# Editing a minibinder against Bacteroidales ribosome maturation factor RimM

Target sequence: MIKPQEVIKIGKVTKTHGVSGELSCIFINDIFGDDDAPYLVADIDGIFVPFFIEEYRFKSDVTALIKFEDIDDTDSAKLLLGRELYFPVKYITDSEPLNYGEGILGYKIYSAEKLIGTIEGVDDSTANVLFSVITESGEELLIPAVDDFVETIDDEKKEILMNLPEGLLDI

Starting binder: MSERTRRLMEELRRKLGIEDDIELVLVVDFVREVMEEIPNASEEEIEEEARKIAKEYVENGGSLSEEEYFMIIKEATKLMKAQ

Here is the predicted structure of the unmutated complex.
Amino acid sequence: MIKPQEVIKIGKVTKTHGVSGELSCIFINDIFGDDDAPYLVADIDGIFVPFFIEEYRFKSDVTALIKFEDIDDTDSAKLLLGRELYFPVKYITDSEPLNYGEGILGYKIYSAEKLIGTIEGVDDSTANVLFSVITESGEELLIPAVDDFVETIDDEKKEILMNLPEGLLDI
Amino acid sequence: MSERTRRLMEELRRKLGIEDDIELVLVVDFVREVMEEIPNASEEEIEEEARKIAKEYVENGGSLSEEEYFMIIKEATKLMKAQ
């Protein structure tokens, strides 16, 4: 099913809105507003479950009203109350693709002067290329290979300094 | 997310020790609401609104207890009004 490395935390469902299933949600980053995905993912008791978006509108720079498919009344909307929301990383595409060489495996990624991990794989099966980054603890992070996340690339040291969104590092 | 919101999150993280980003955004959203609705509020008015909002967040699936929300909201609002 959906694996933790395939999603990035973006927010939380905070309350129901109206009687037709709309939910008020808060967000910790701009990923949802900057990128389009057909669904968001909720953490339901440790299981990542997709919910397809019918429509949404922003209420502020950190809140939106979202209507999900098959969530059509207050009772079904209440099942999502308090759940953390995640965005599938494969749909993060609002920036230009990173121009990287074939020898990128083994590069170390740093963010905020902290070592995040080492690139051990590249998933280029779609136009939305992902780096498979293995942390020192052995966990896998899927990091979109997009220019907007990159501050510098040092090919001599095999290091990449990135500005990663907050939700990516907290999974 | 506006630069003002990001600065507020970082200030609250630093001064109140809140490390979870979801909780930071919840607090920022609440402080903004209080400052817009009762801009020259007395300490008693801030406490009354904080208790009301803390109950609402818990009823709507908030992750902290009502007392925890209340104390955080109260301190954050006082901190921001002192500036």

All structures and outcomes here are computed predictions about the interface, not measurements.

## Met1Arg, Glu10Ala and Asn60Gln

What happens when the binder's N-terminal loop and helices 1 and 3 take these edits together?

Result: The variant scores below the starting design. Met1 rests against target Ile28 and Val62. Arg1 keeps Ile28 and hydrogen-bonds to the target backbone at Phe27 and Ile28, but leaves Val62. Ala10 newly meets target Asp154, and Gln60, like Asn60, lies against target Lys15. The pose shifts and binder Glu56 loses its salt bridge to Lys15, so the new contacts may not repay the rearrangement. The starting design remains the running best.

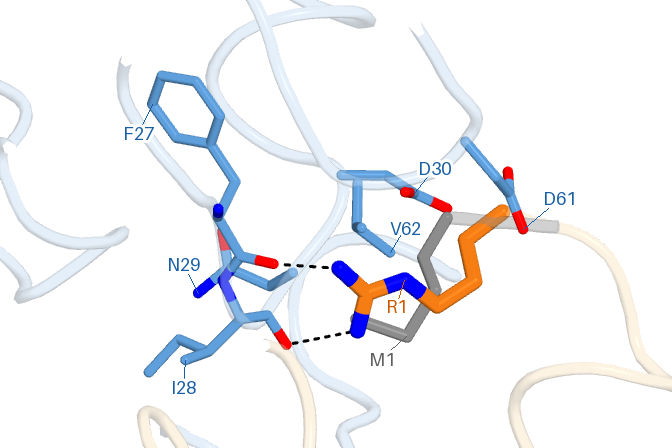
Met1Arg near target Phe27, Ile28, Asp30 and Val62, with the old binder laid onto the new pose, the old side chain gray, the new one orange and target residues blue. Throughout, dashed lines are the polar contacts of just the one model drawn; a bond that most other predictions lack is treated as absent in the text.

## Ile22Met and Leu26Trp

How do a more flexible side chain and a bulkier one fare in helix 2?

Result: The pair is predicted to be tolerated, scoring about level with the running best. Met22 keeps the contacts of Ile22 with target Gly11, Lys12 and Ile28, adding Lys9 and Ile26. Trp26 extends from target Ile26 to Lys12 and Thr14. Binder Asp29 gains a hydrogen bond to target Thr63, while Met1 leaves target Ile28 and the Glu56 salt bridge goes. Gains and losses may cancel, and neither edit is kept.

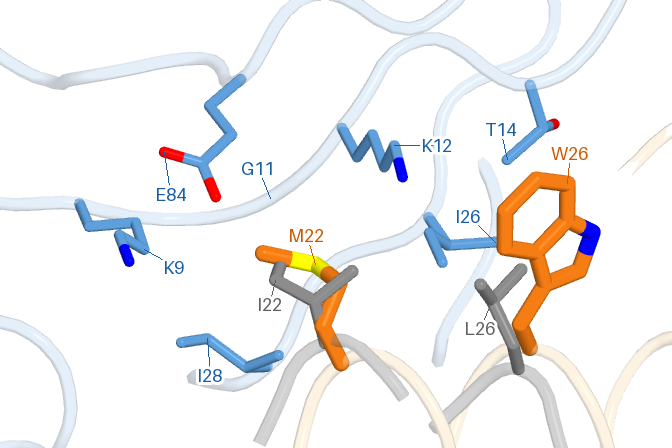
Ile22Met and Leu26Trp beside target Lys9, Gly11, Lys12, Thr14, Ile26 and Ile28.

## Met1Trp and Glu23Ala

What about tryptophan at the N-terminus, with alanine in helix 2?

Result: Computed binding goes down sharply, and both edits are dropped. No reliable pose emerges, so new contacts cannot be read. Glu23 has no steady target partner, whereas Met1 sits against target Ile28 and Val62. A rigid indole may fit poorly there, though neither edit is tested alone.

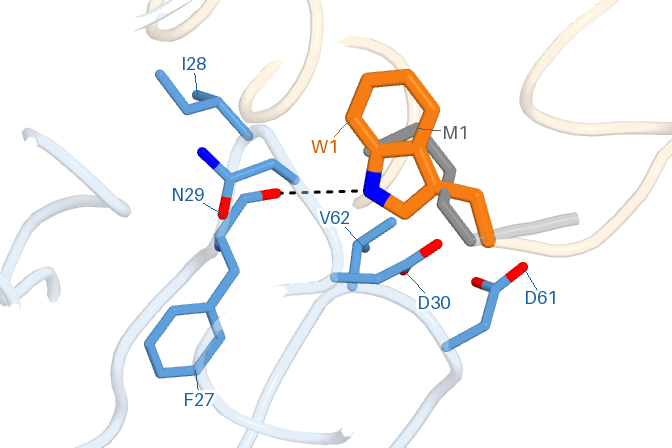
Met1Trp with target Ile28, Asp30, Asp61 and Val62.

## Met1His, Thr5Gln and Tyr69Trp

How does the binder respond to these edits in its N-terminal loop, helix 1 and helix 4?

Result: It scores far below the running best, which stays unchanged. The model again cannot place the binder with confidence. The edits replace both the greasy Met1 side chain and Thr5, which hydrogen-bonds to target Asp61, while Tyr69 has no steady target contact. Disturbing neighboring anchors is a plausible cause.

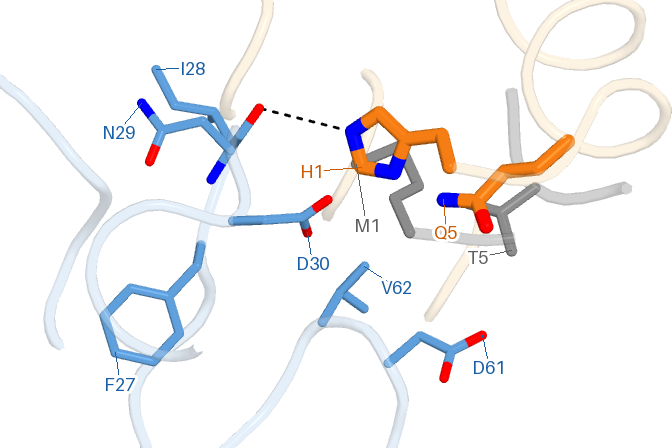
Met1His and Thr5Gln near target Ile28, Asp30, Asp61 and Val62.

## Glu23Val

What does replacing an acid in helix 2 with valine do on its own?

Result: Computed binding goes up, and this variant becomes the running best. Neither residue steadily touches the target, so the effect appears indirect. Binder Met1 gains a backbone-to-backbone hydrogen bond with target Asp61, and binder Asp29 settles against target Ile26. Meanwhile, binder Val25 leaves target Ile28 and the Glu56 salt bridge disappears. These shifts do not clearly explain the gain.

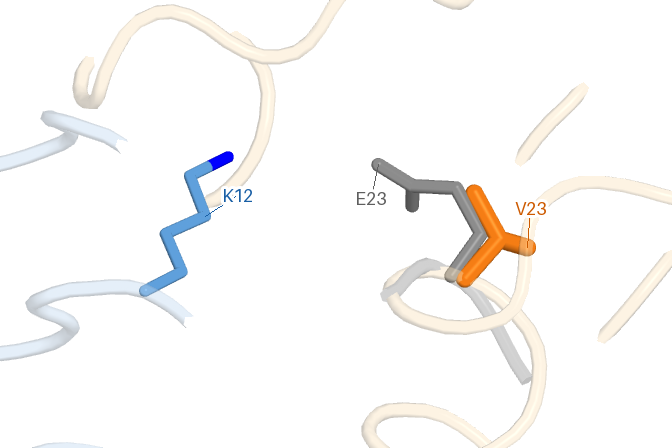
Glu23Val near target Lys12.

## Tyr57Met and Asn60Gln

How do these two edits in helix 3 compare with the running best?

Result: They are predicted to be damaging and are discarded. Position 57 makes no steady contact before or after. In the running best, Asn60 hydrogen-bonds to the backbone of target Thr14 and leans on Leu81, whereas Gln60 only grazes Thr14. The extra methylene may carry the amide out of position.

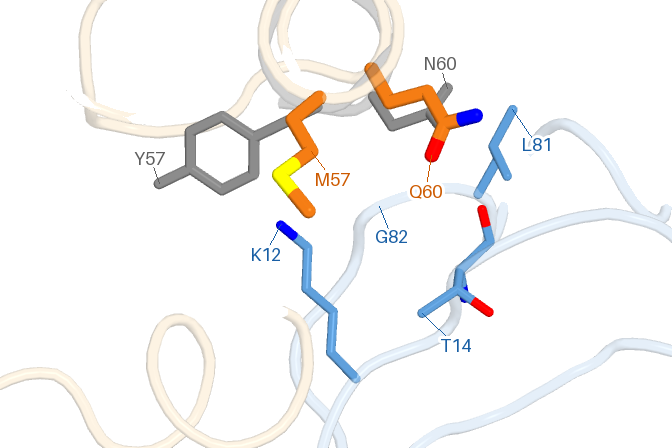
Asn60Gln and Tyr57Met near target Lys12, Thr14 and Leu81.

## Met1Ile, Arg6Leu and Val25Ala

What follows from placing these aliphatic residues in the N-terminal loop and helices 1 and 2?

Result: The variant scores below the running best and is set aside. Ile1 retains target Ile28 and Val62 but loses the backbone bond to Asp61. Uncharged Leu6 cannot replace the salt bridge from Arg6 to target Asp30. The smaller Ala25 still reaches target Ile26, but no longer Val62. Any of these losses could contribute.

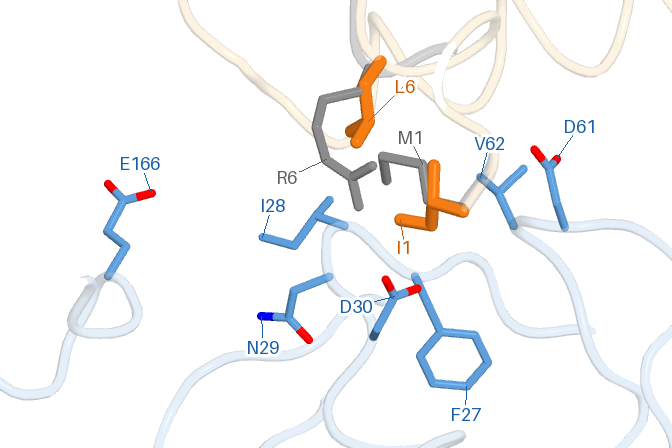
Met1Ile and Arg6Leu beside target Ile28, Asn29, Asp30, Asp61 and Val62.

## Leu8Phe, Val23Glu and Tyr57Asn

What if glutamate returns to helix 2, alongside edits in helices 1 and 3?

Result: The combination is predicted to be advantageous and becomes the running best. None of these positions steadily contacts the target, before or after. Elsewhere, binder Val25 gains target Phe27 and Ile28, and binder Glu33 forms a salt bridge with target Lys15, although Met1 loses its backbone bond to target Asp61. Helix 2 may be seated better, but no single edit can be credited.

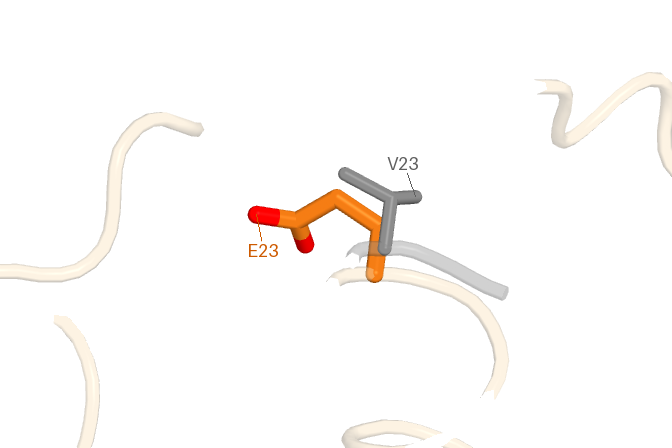
Val23Glu, with no target residue close enough to be drawn.

## Arg32Asn and Asn57Tyr

How does asparagine in helix 2 fare when tyrosine is restored in helix 3?

Result: This variant scores above the running best and replaces it. Arg32 hydrogen-bonds to target Ser60 and pairs with Asp61, while Asn32 merely brushes Ser60 and Val62. Unlike Asn57, Tyr57 reaches the target, hydrogen-bonding to Lys12 and lying against Thr14. Tyrosine made no steady contact here earlier, so its usefulness seems to depend on the surrounding sequence. The edits' separate effects are unknown.

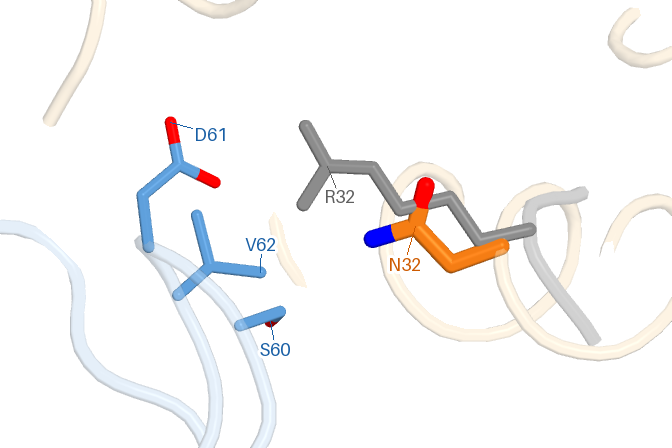
Arg32Asn beside target Ser60, Asp61 and Val62.

## Arg6Lys and Asp29Gly

What comes of a different basic residue in helix 1 and glycine in helix 2?

Result: Computed binding goes down steeply, and neither edit is kept. Lys6 retains the charge but loses the salt bridge to target Asp30, perhaps because it lacks arginine's reach. Gly29 gives up the contact of Asp29 with target Ile26 and its hydrogen bond to Thr63, and may also loosen the helix. Binder Met1 and Val25 both leave target Val62.

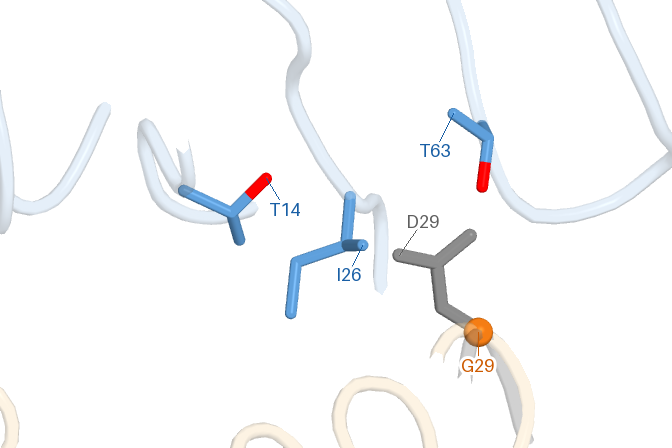
Asp29Gly beside target Thr14, Ile26 and Thr63.

## Met1Leu, Arg6Lys and Tyr57Asn

How do two conservative edits near the N-terminus combine with asparagine in helix 3?

Result: Together they are predicted to be severely damaging, so the running best stands. Leu1 keeps the backbone hydrogen bond to target Asp30 but loses Val62. Lys6 again misses the salt bridge, and the short Asn57 gives up target Lys12 and Thr14. Weakening separate parts of the interface at once probably accounts for the drop.

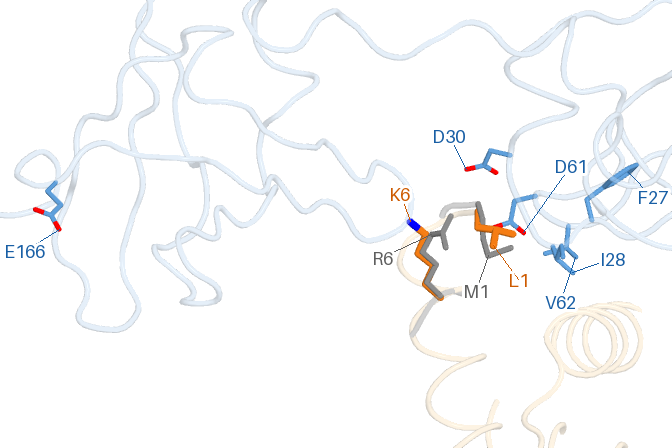
Met1Leu and Arg6Lys near target Ile28, Asp30, Asp61 and Val62.

## Val25Ile and Glu33Leu

What is the effect of making helix 2 more hydrophobic at these positions?

Result: The variant scores far below the running best and is dropped. Like Val25, Ile25 meets target Ile26, Phe27, Ile28 and Val62, but Leu33 loses the salt bridge to target Lys15. Binder Asp29, Tyr57 and Asn60 also lose target Thr63, Thr14 and Leu81, respectively. Either the missing charge or the extra bulk at 25 could be unseating the binder.

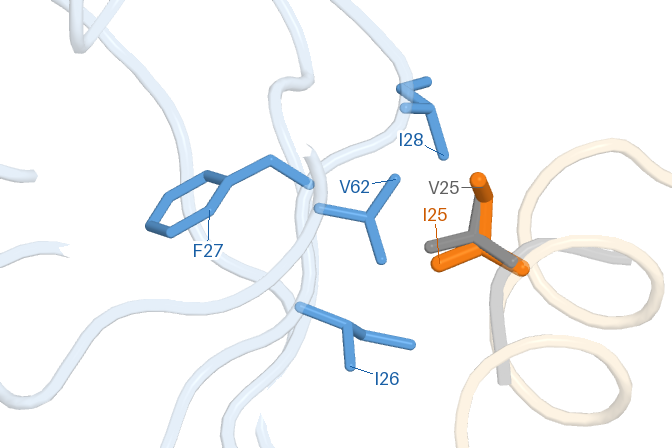
Val25Ile beside target Ile26, Phe27, Ile28 and Val62.

## Met1Gln and Glu23Asn

How do amide side chains fare at the N-terminus and in helix 2?

Result: Computed binding goes down a long way, and the edits are not retained. Gln1 keeps target Asp30 and Val62 and adds a hydrogen bond to the Phe27 backbone, while position 23 still lacks a steady partner. Binder Asn60 gains a backbone hydrogen bond to target Lys12, but Ile22, Tyr57 and Asn60 lose target Lys9, Thr14 and Leu81, respectively. The added bonds apparently do not offset the lost packing.

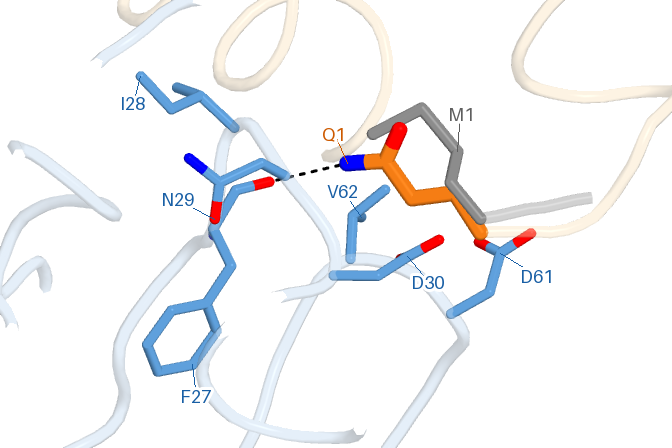
Met1Gln near target Phe27, Ile28, Asp30 and Val62.

## Val25Asp

What does an acid at this position in helix 2 do by itself?

Result: It is predicted to be highly damaging and is discarded. Val25 nestles among target Ile26, Phe27, Ile28 and Val62, whereas Asp25 yields no dependable pose. Burying a carboxylate on this nonpolar patch would strip away its water without offering an opposite charge, which likely explains the result.

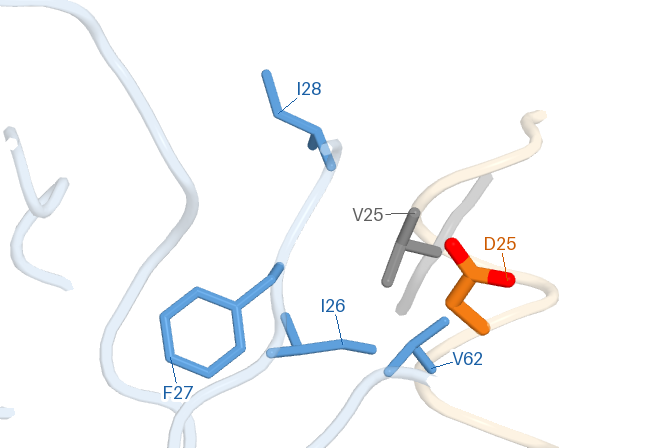
Val25Asp with target Ile26, Phe27, Ile28 and Val62.

## Ile22Ala

What happens when this helix 2 side chain is trimmed to a methyl group?

Result: The variant scores below the running best, which is retained. Ile22 covers target Lys9, Gly11, Lys12 and Ile28, while Ala22 only skims Ile26 and Ile28. Since methionine was tolerated here alongside Leu26Trp, the position seems to need nonpolar bulk to fill the space over tiny Gly11.

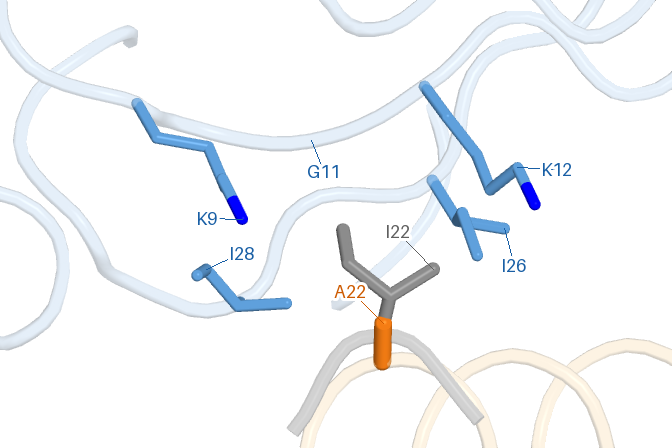
Ile22Ala beside target Lys9, Gly11, Lys12, Ile26 and Ile28.

## The final design

The best design overall comes from the Arg32Asn and Asn57Tyr variant. It scores far above the start, with a confidently predicted interface. Because positions 23 and 57 revert, only Leu8Phe and Arg32Asn remain as differences, and neither is tested alone.

Final binder: MSERTRRFMEELRRKLGIEDDIELVLVVDFVNEVMEEIPNASEEEIEEEARKIAKEYVENGGSLSEEEYFMIIKEATKLMKAQ

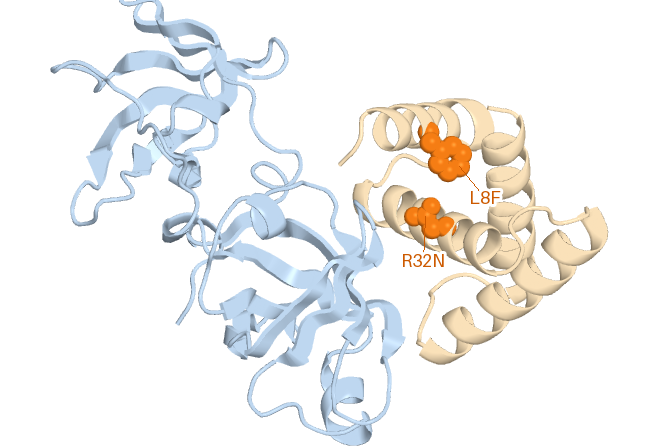
The whole final complex, with the target pale blue, the binder pale orange and side chains that differ from the start as orange spheres.

## What does this target want from a binder?

The predictions favor a nonpolar center on helix 2: compact Val25 against target Ile26, Phe27, Ile28 and Val62, and a sizeable hydrophobic residue at 22 over target Gly11. Single edits give the clearest warnings, against aspartate at 25 and alanine at 22.

Around that center, they favor polar side chains with suitable reach: Arg6 for target Asp30, Asp29 for Thr63, Glu33 for Lys15, Tyr57 for Lys12 and Thr14, and Asn60 beside Leu81. At the N-terminus, binder Ser2 and Thr5 hydrogen-bond to target Asp61, while flexible Met1 meets target Asp30 and Val62. Every variant replacing Met1, Arg6, Asp29, Glu33 or Asn60 scores lower, though always with other edits present.

The predictions thus argue against burying charge in the center, shrinking its side chains, or assuming that a conservative swap preserves a contact. Extra contacts alone do not ensure better computed binding, and edits with no steady target contact can still change how the rest of the binder sits.